User: The target is the chromophore lyase CpcS/CpeS from Calothrix.

Target sequence: MNIEEFFQMSSGKWFAHRTSNDLPNNKSQEAKSEIIIEQLSKDNPEVVKLNHNLETSTSSDLFAIKVNWNDTTKLNQKNVGSSILVLVPNHDNPNEGKLLRQLSNDDKISLGNYKLGADESLTLDIEAGNITSEERIWFASENLRMRVSTVKQANGLSTTAFTTEIRMGVAAKANS

Starting minibinder: GKSYRLEKVVKRGDVVLHIFVDEDNKAILYAFSLKRNRAKVIKMKEPYDLDKSLEKIDEYVKEVQ

The two are predicted to dock like this:
Amino acid sequence: MNIEEFFQMSSGKWFAHRTSNDLPNNKSQEAKSEIIIEQLSKDNPEVVKLNHNLETSTSSDLFAIKVNWNDTTKLNQKNVGSSILVLVPNHDNPNEGKLLRQLSNDDKISLGNYKLGADESLTLDIEAGNITSEERIWFASENLRMRVSTVKQANGLSTTAFTTEIRMGVAAKANS
Amino acid sequence: GKSYRLEKVVKRGDVVLHIFVDEDNKAILYAFSLKRNRAKVIKMKEPYDLDKSLEKIDEYVKEVQ
Repeated sequence: MNIEEFFQMSSGKWFAHRTSNDLPNNKSQEAKSEIIIEQLSKDNPEVVKLNHNLETSTSSDLFAIKVNWNDTTKLNQKNVGSSILVLVPNHDNPNEGKLLRQLSNDDKISLGNYKLGADESLTLDIEAGNITSEERIWFASENLRMRVSTVKQANGLSTTAFTTEIRMGVAAKANS
Repeated sequence: GKSYRLEKVVKRGDVVLHIFVDEDNKAILYAFSLKRNRAKVIKMKEPYDLDKSLEKIDEYVKEVQ
């Protein structure tokens, strides 16, 4: 599976269950979310705006996605958000490249790198001020997506999380 | 592709198990060590059985300690 196929398979609606630990306190938390992932064209205004300022003069291939989430852990709290993610492939290897991420209503753009490994797992590394994050994402099947993530602060505090994502809306009848 | 449900989440120390059950009542066990950043996937051949699933997580906990 190449990076383009990885993003095609990522598209859709997902139910996510996240378990995290804060270190060194070893405190656990659980969260539930609904996530919508959709591909954006390179001509999408939000993508053009995000890419405008980053010396990415190669005009050929980039991959852009929009992620919308709704944290449903607590029924009486509205916790929604969105972000745009742009991957700019290296010329000689499209499975590696640069990563730009912007949260909705935030003027700051986070920079990072992506790598799709030979094991077909996608690694994302993002730096934002005093916070670094690493995520590793892969498919156990087309309808079962896995994510592990670590967020580290400069003061030594960290959070490690394991998230599993089940594709929603999968038809039970193959002939439909 | 097959549909899944998340049947159960179990934690043993720093190991988290997510149990998925497909439409044929067959389980997939996904065990992840939060400290070692290491995962194991086990596809069960028998119909879903919680006690059998828990035996597998206990084996994995010993493996990653």

All structures and outcomes here are model predictions, not experimental results.

Is the target predicted to be bound more firmly after the binder change Tyr30Arg?

Advisor: No, less firmly, so the starting design stays. Tyr30, on the binder's third strand, rests against target Met146 and Phe162. Arginine cannot be placed reliably, so its contacts are unknown, but a charge probably suits this hydrophobic patch poorly.

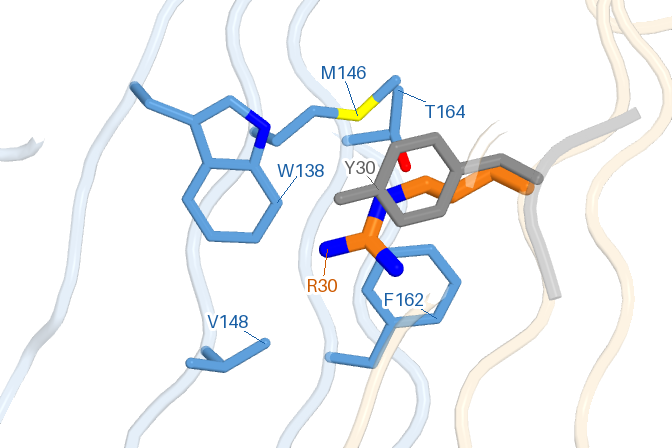
Tyr30Arg near target Met146 and Phe162, with the old side chain gray, the new one orange and target residues blue. These views use one predicted model apiece and draw its polar contacts as dashes; the description keeps to bonds found in a majority of the models.

User: Does Leu34Phe impair predicted binding?

Advisor: No, it improves predicted binding greatly and is carried forward. In this binder loop, leucine touches target Asn21 and Thr160. Phenylalanine keeps both and reaches Thr19 and Ser20, while binder Lys11 gains a salt bridge to target Glu30. The broader coverage may explain the gain.

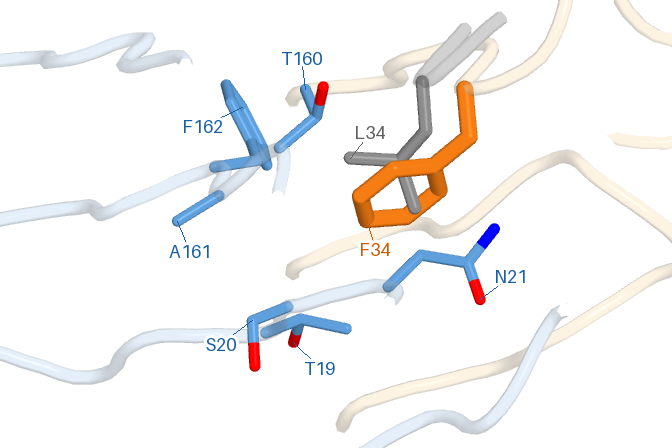
Leu34Phe beside target Thr19, Ser20, Asn21 and Thr160.

User: Is Phe20Leu better, worse or tied with the best design so far?

Advisor: Far better in the predictions, so it is kept too. On the binder's second strand, either residue meets target Leu144, Thr164 and Ile166. Binder Leu6 gains contact with target Phe15, while binder Ala39 loses target Trp138. A smaller side chain may let the surfaces settle together more comfortably.

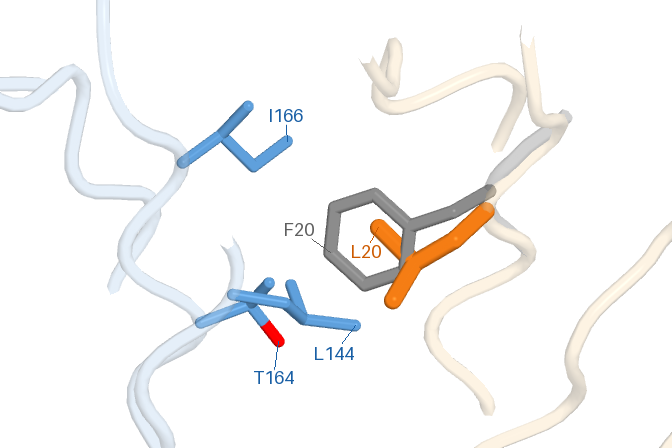
Phe20Leu beside target Leu144, Thr164 and Ile166.

User: Is predicted binding diminished with Val9Leu?

Advisor: Yes, it is predicted to weaken, so valine stays. On the binder's first strand, Val9 lies against target His17. Leucine shifts to target Glu30, and binder Leu6 loses target Phe15. Trading a ring for a charged neighbor is probably a poor exchange for a hydrophobic side chain.

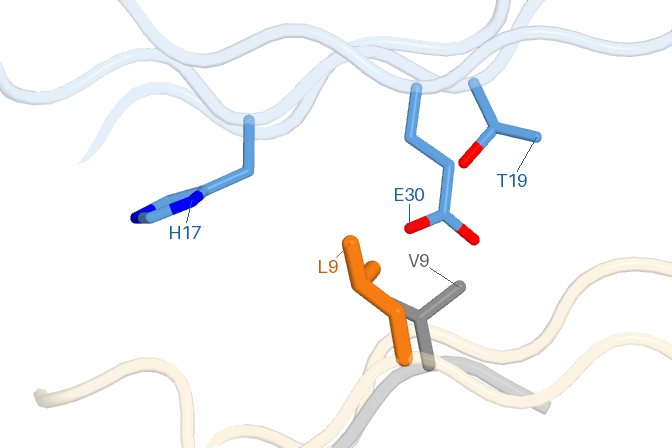
Val9Leu near target His17 and Glu30.

User: Would Val9Ile + Ala39Leu be a gain or a loss for binding?

Advisor: Neither, as modelled, and the pair is not kept. Binder Ile9 retains target His17 and adds Glu30. On the binder's fourth strand, Ala39 only grazes target Phe162, whereas leucine sits against it and Trp138. Binder Leu6 loses target Phe15, so gains and losses may cancel.

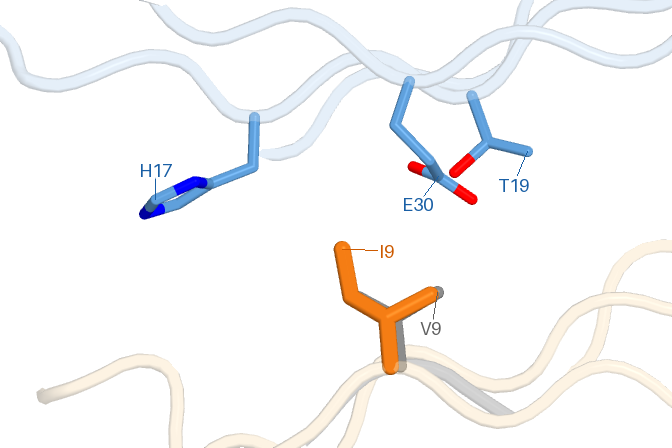
Val9Ile near target His17 and Glu30.

User: Does Ala39Thr leave the target bound more firmly than the best design so far does?

Advisor: No, about as firmly by prediction, so alanine stays. Threonine turns a glancing contact with target Phe162 into packing against it and Trp138. Filling this space appears to bring little.

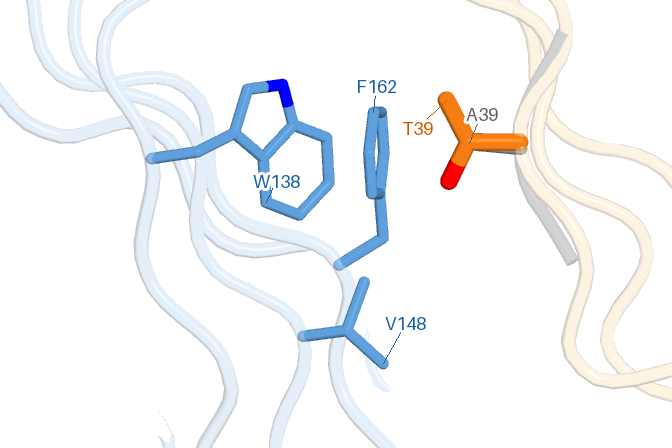
Ala39Thr near target Trp138 and Phe162.

User: Does Glu23Ser impair binding?

Advisor: No, predicted binding is left intact, though the change is not kept. Glu23, in a binder loop, forms a salt bridge with target Lys173, while serine finds no lasting partner. The bridge may be worth little, or a new hydrogen bond from binder Tyr4 to target Ser141 may compensate.

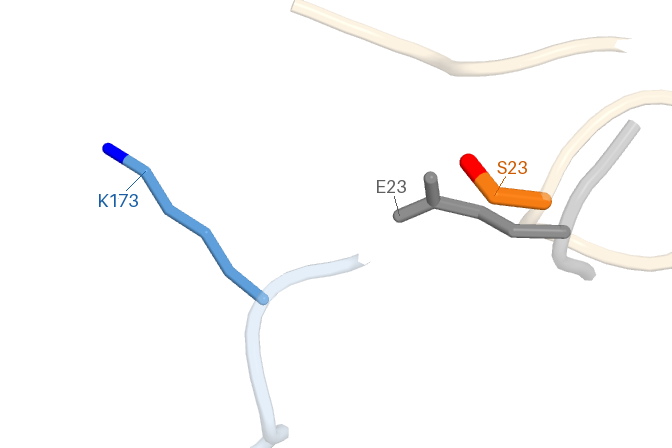
Glu23Ser near target Lys173.

User: How would you tag Asp24Asn: better, worse or tie?

Advisor: A predicted tie, so aspartate stays. Neither residue in this binder loop touches the target consistently, which probably explains why removing the charge matters so little.

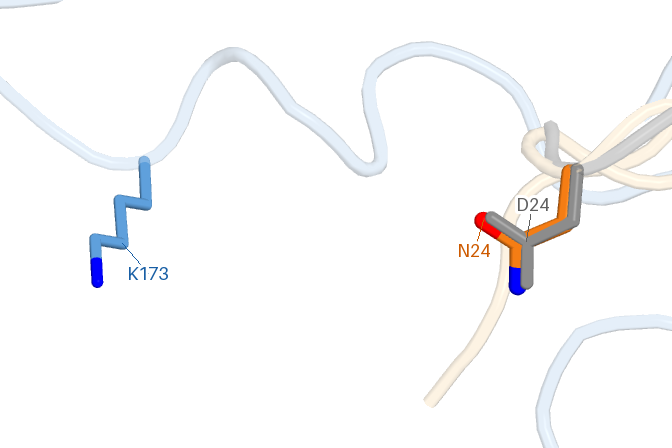
Asp24Asn shown with target Lys173.

User: Is binding diminished with Lys11Arg + Phe34His?

Advisor: No, it is predicted to be about the same, and neither change is kept. On the binder's first strand, Arg11 preserves lysine's salt bridge to target Glu30, and swaps a hydrogen bond to Ser28 for bonds to Asn21 and the backbone of Ser20 and Gln29. Binder His34 still lies against target Ser20 and Asn21, loses Thr19, and hydrogen-bonds to Thr160. New polar contacts may offset the lost packing.

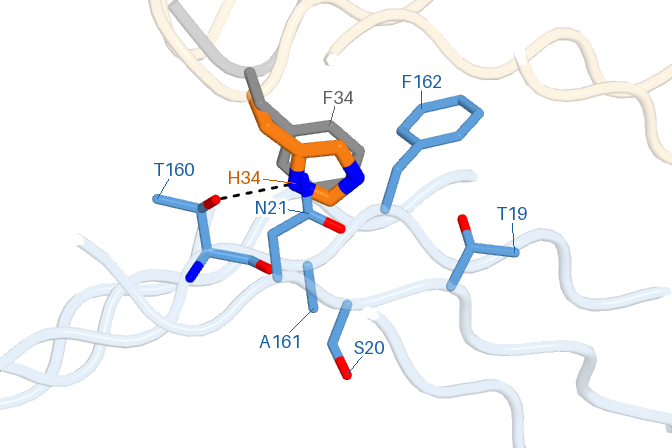
Phe34His beside target Ser20, Asn21 and Thr160.

User: Would Phe32Leu be a gain or a loss?

Advisor: A large predicted loss, so phenylalanine stays. From the binder's third strand, Phe32 spans target Val148, Thr160 and Phe162. Leucine no longer reaches Thr160, and binder Leu6 and Tyr30 lose target Phe15 and Ala140, respectively. Despite some new contacts elsewhere, this patch seems to need the broad, flat ring.

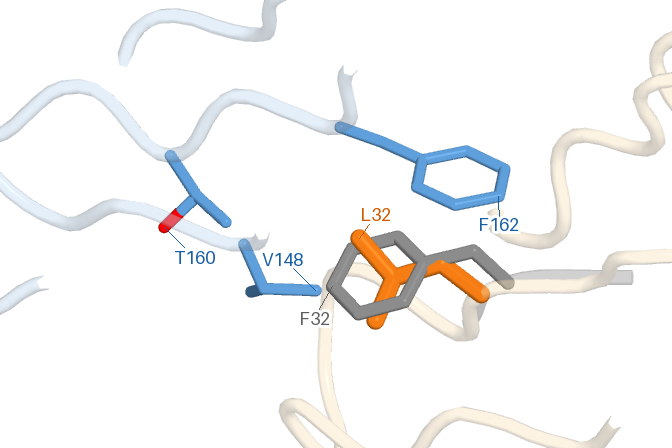
Phe32Leu beside target Val148, Thr160 and Phe162.

User: I'm curious whether Phe34Tyr + Ala39Leu holds the target more firmly than the best design so far.

Advisor: No, just as firmly in the predictions, so the pair is set aside. Binder Tyr34 keeps phenylalanine's contacts and adds hydrogen bonds to target Thr19 and the Ser20 backbone. Binder Leu39 again reaches target Trp138 and Phe162. Losses elsewhere, including the salt bridge from binder Lys11 to target Glu30, may balance these additions.

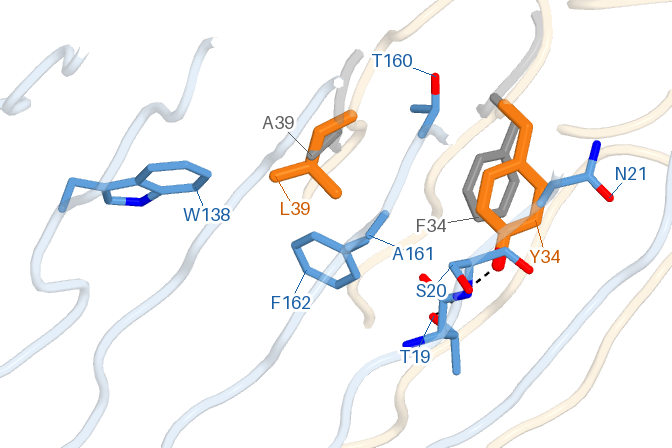
Phe34Tyr + Ala39Leu with target Thr19, Ser20, Trp138 and Phe162.

User: Does Val9Met impair binding?

Advisor: Yes, predicted binding is impaired, and valine stays. Methionine keeps target His17 and adds Glu30, but binder Lys11 loses its salt bridge to that glutamate and binder Leu6 loses target Phe15. Since leucine also does worse while the isoleucine design ties, this position may prefer beta-branched side chains, which suit strands.

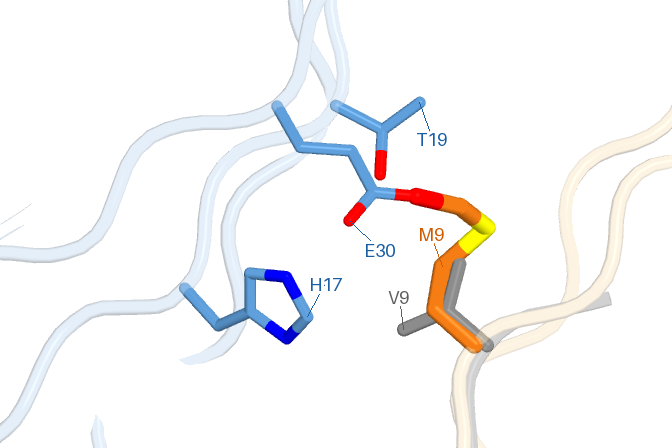
Val9Met near target His17 and Glu30.

User: Is Leu20Val + Tyr30Gly better, worse or a tie?

Advisor: Better by prediction, making it the best design so far. Binder Val20 keeps target Leu144 but gives up Thr164 and Ile166. Where binder Tyr30 covers target Ala140, Met146 and Phe162, glycine only brushes the last two. Meanwhile, binder Tyr4 gains packing against target Ser141 and Ile166, with a hydrogen bond to Ser141. Less bulk may let the binder seat differently, though neither change can be credited alone.

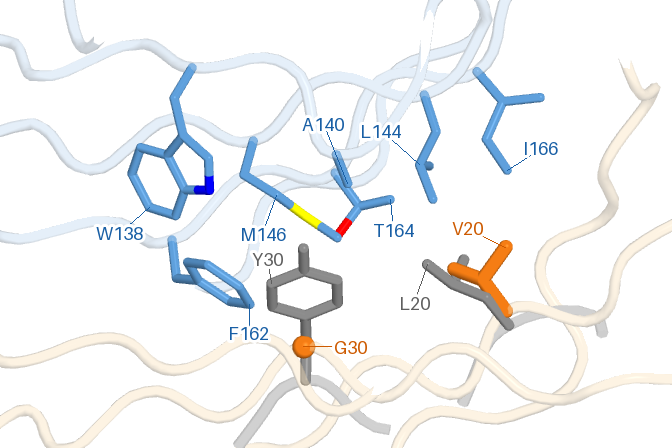
Leu20Val + Tyr30Gly with target Leu144, Met146, Phe162 and Ile166.

User: Is binding diminished with Tyr4Asp?

Advisor: No, predicted binding is undiminished, though tyrosine stays. On the binder's first strand, Tyr4 contacts target Ser141, Asn143, Leu144 and Ile166, all of which aspartate hardly reaches. Binder Lys2 and Ser3 also lose their contacts, while binder Val20 picks up target Ile166 and binder Val41 picks up target Ala140. The contacts do not readily explain the tie.

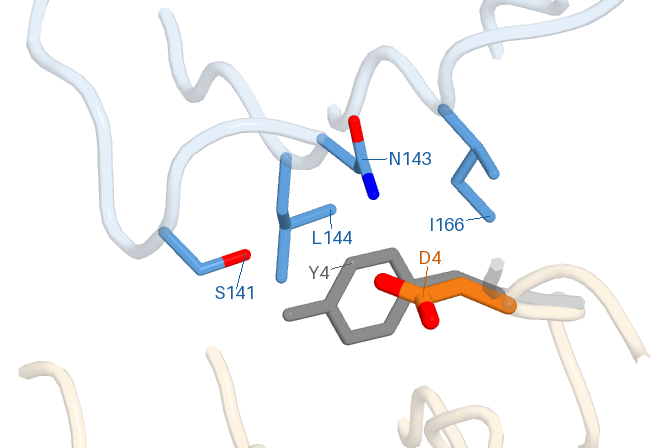
Tyr4Asp near target Ser141, Asn143, Leu144 and Ile166.

User: Would Phe34Pro be a gain or a loss?

Advisor: Neither, as modelled, so phenylalanine stays. Proline gives up the ring's packing against target Thr19, Ser20 and Thr160, keeps Asn21, and makes a backbone hydrogen bond to Thr160. Binder Phe32 and Asn37 gain target Ala161 and Thr160, respectively. A stiffer loop may make up for the missing ring.

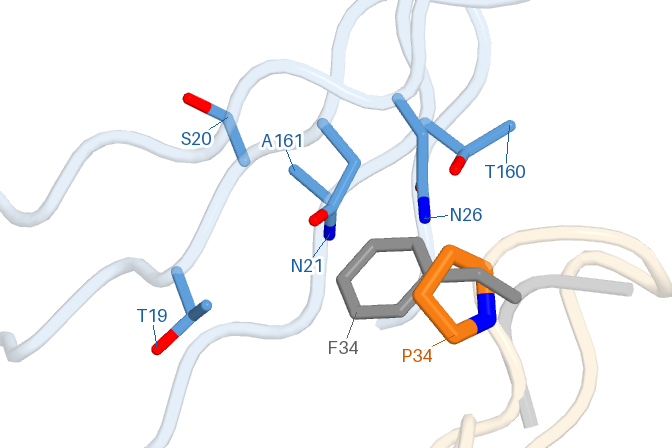
Phe34Pro beside target Asn21, Thr160 and Ala161.

User: Which design is best overall, and what does this target want from a binder?

Advisor: The best carries Phe20Val + Tyr30Gly + Leu34Phe relative to the start, and is predicted to bind far better, with a confidently modelled interface.

Final sequence: GKSYRLEKVVKRGDVVLHIVVDEDNKAILGAFSFKRNRAKVIKMKEPYDLDKSLEKIDEYVKEVQ

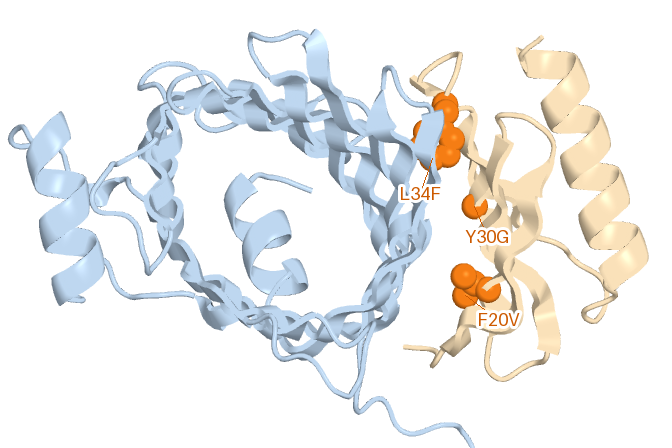
The final complex, with the target pale blue, the binder pale orange and the side chains that differ from the start as orange spheres.

The predictions favor a binder that lays its strands over the target's hydrophobic Leu144, Val148 and Phe162, with binder His18 hydrogen-bonding to target Thr19 and Thr164. The clearest preferences are the ring of binder Phe32 and a compact, beta-branched residue at binder position 9, against target His17. At binder position 34, phenylalanine far outdoes leucine, but an aromatic ring is not essential: proline ties with it, as do histidine and tyrosine alongside other changes.

The predictions also favor less bulk at binder position 20, with leucine over phenylalanine, and valine better still when paired with Gly30. The changes tried at binder positions 4, 23, 24 and 39 make little difference. What they disfavor in the binder is arginine at 30, leucine or methionine at 9 and, above all, leucine at 32.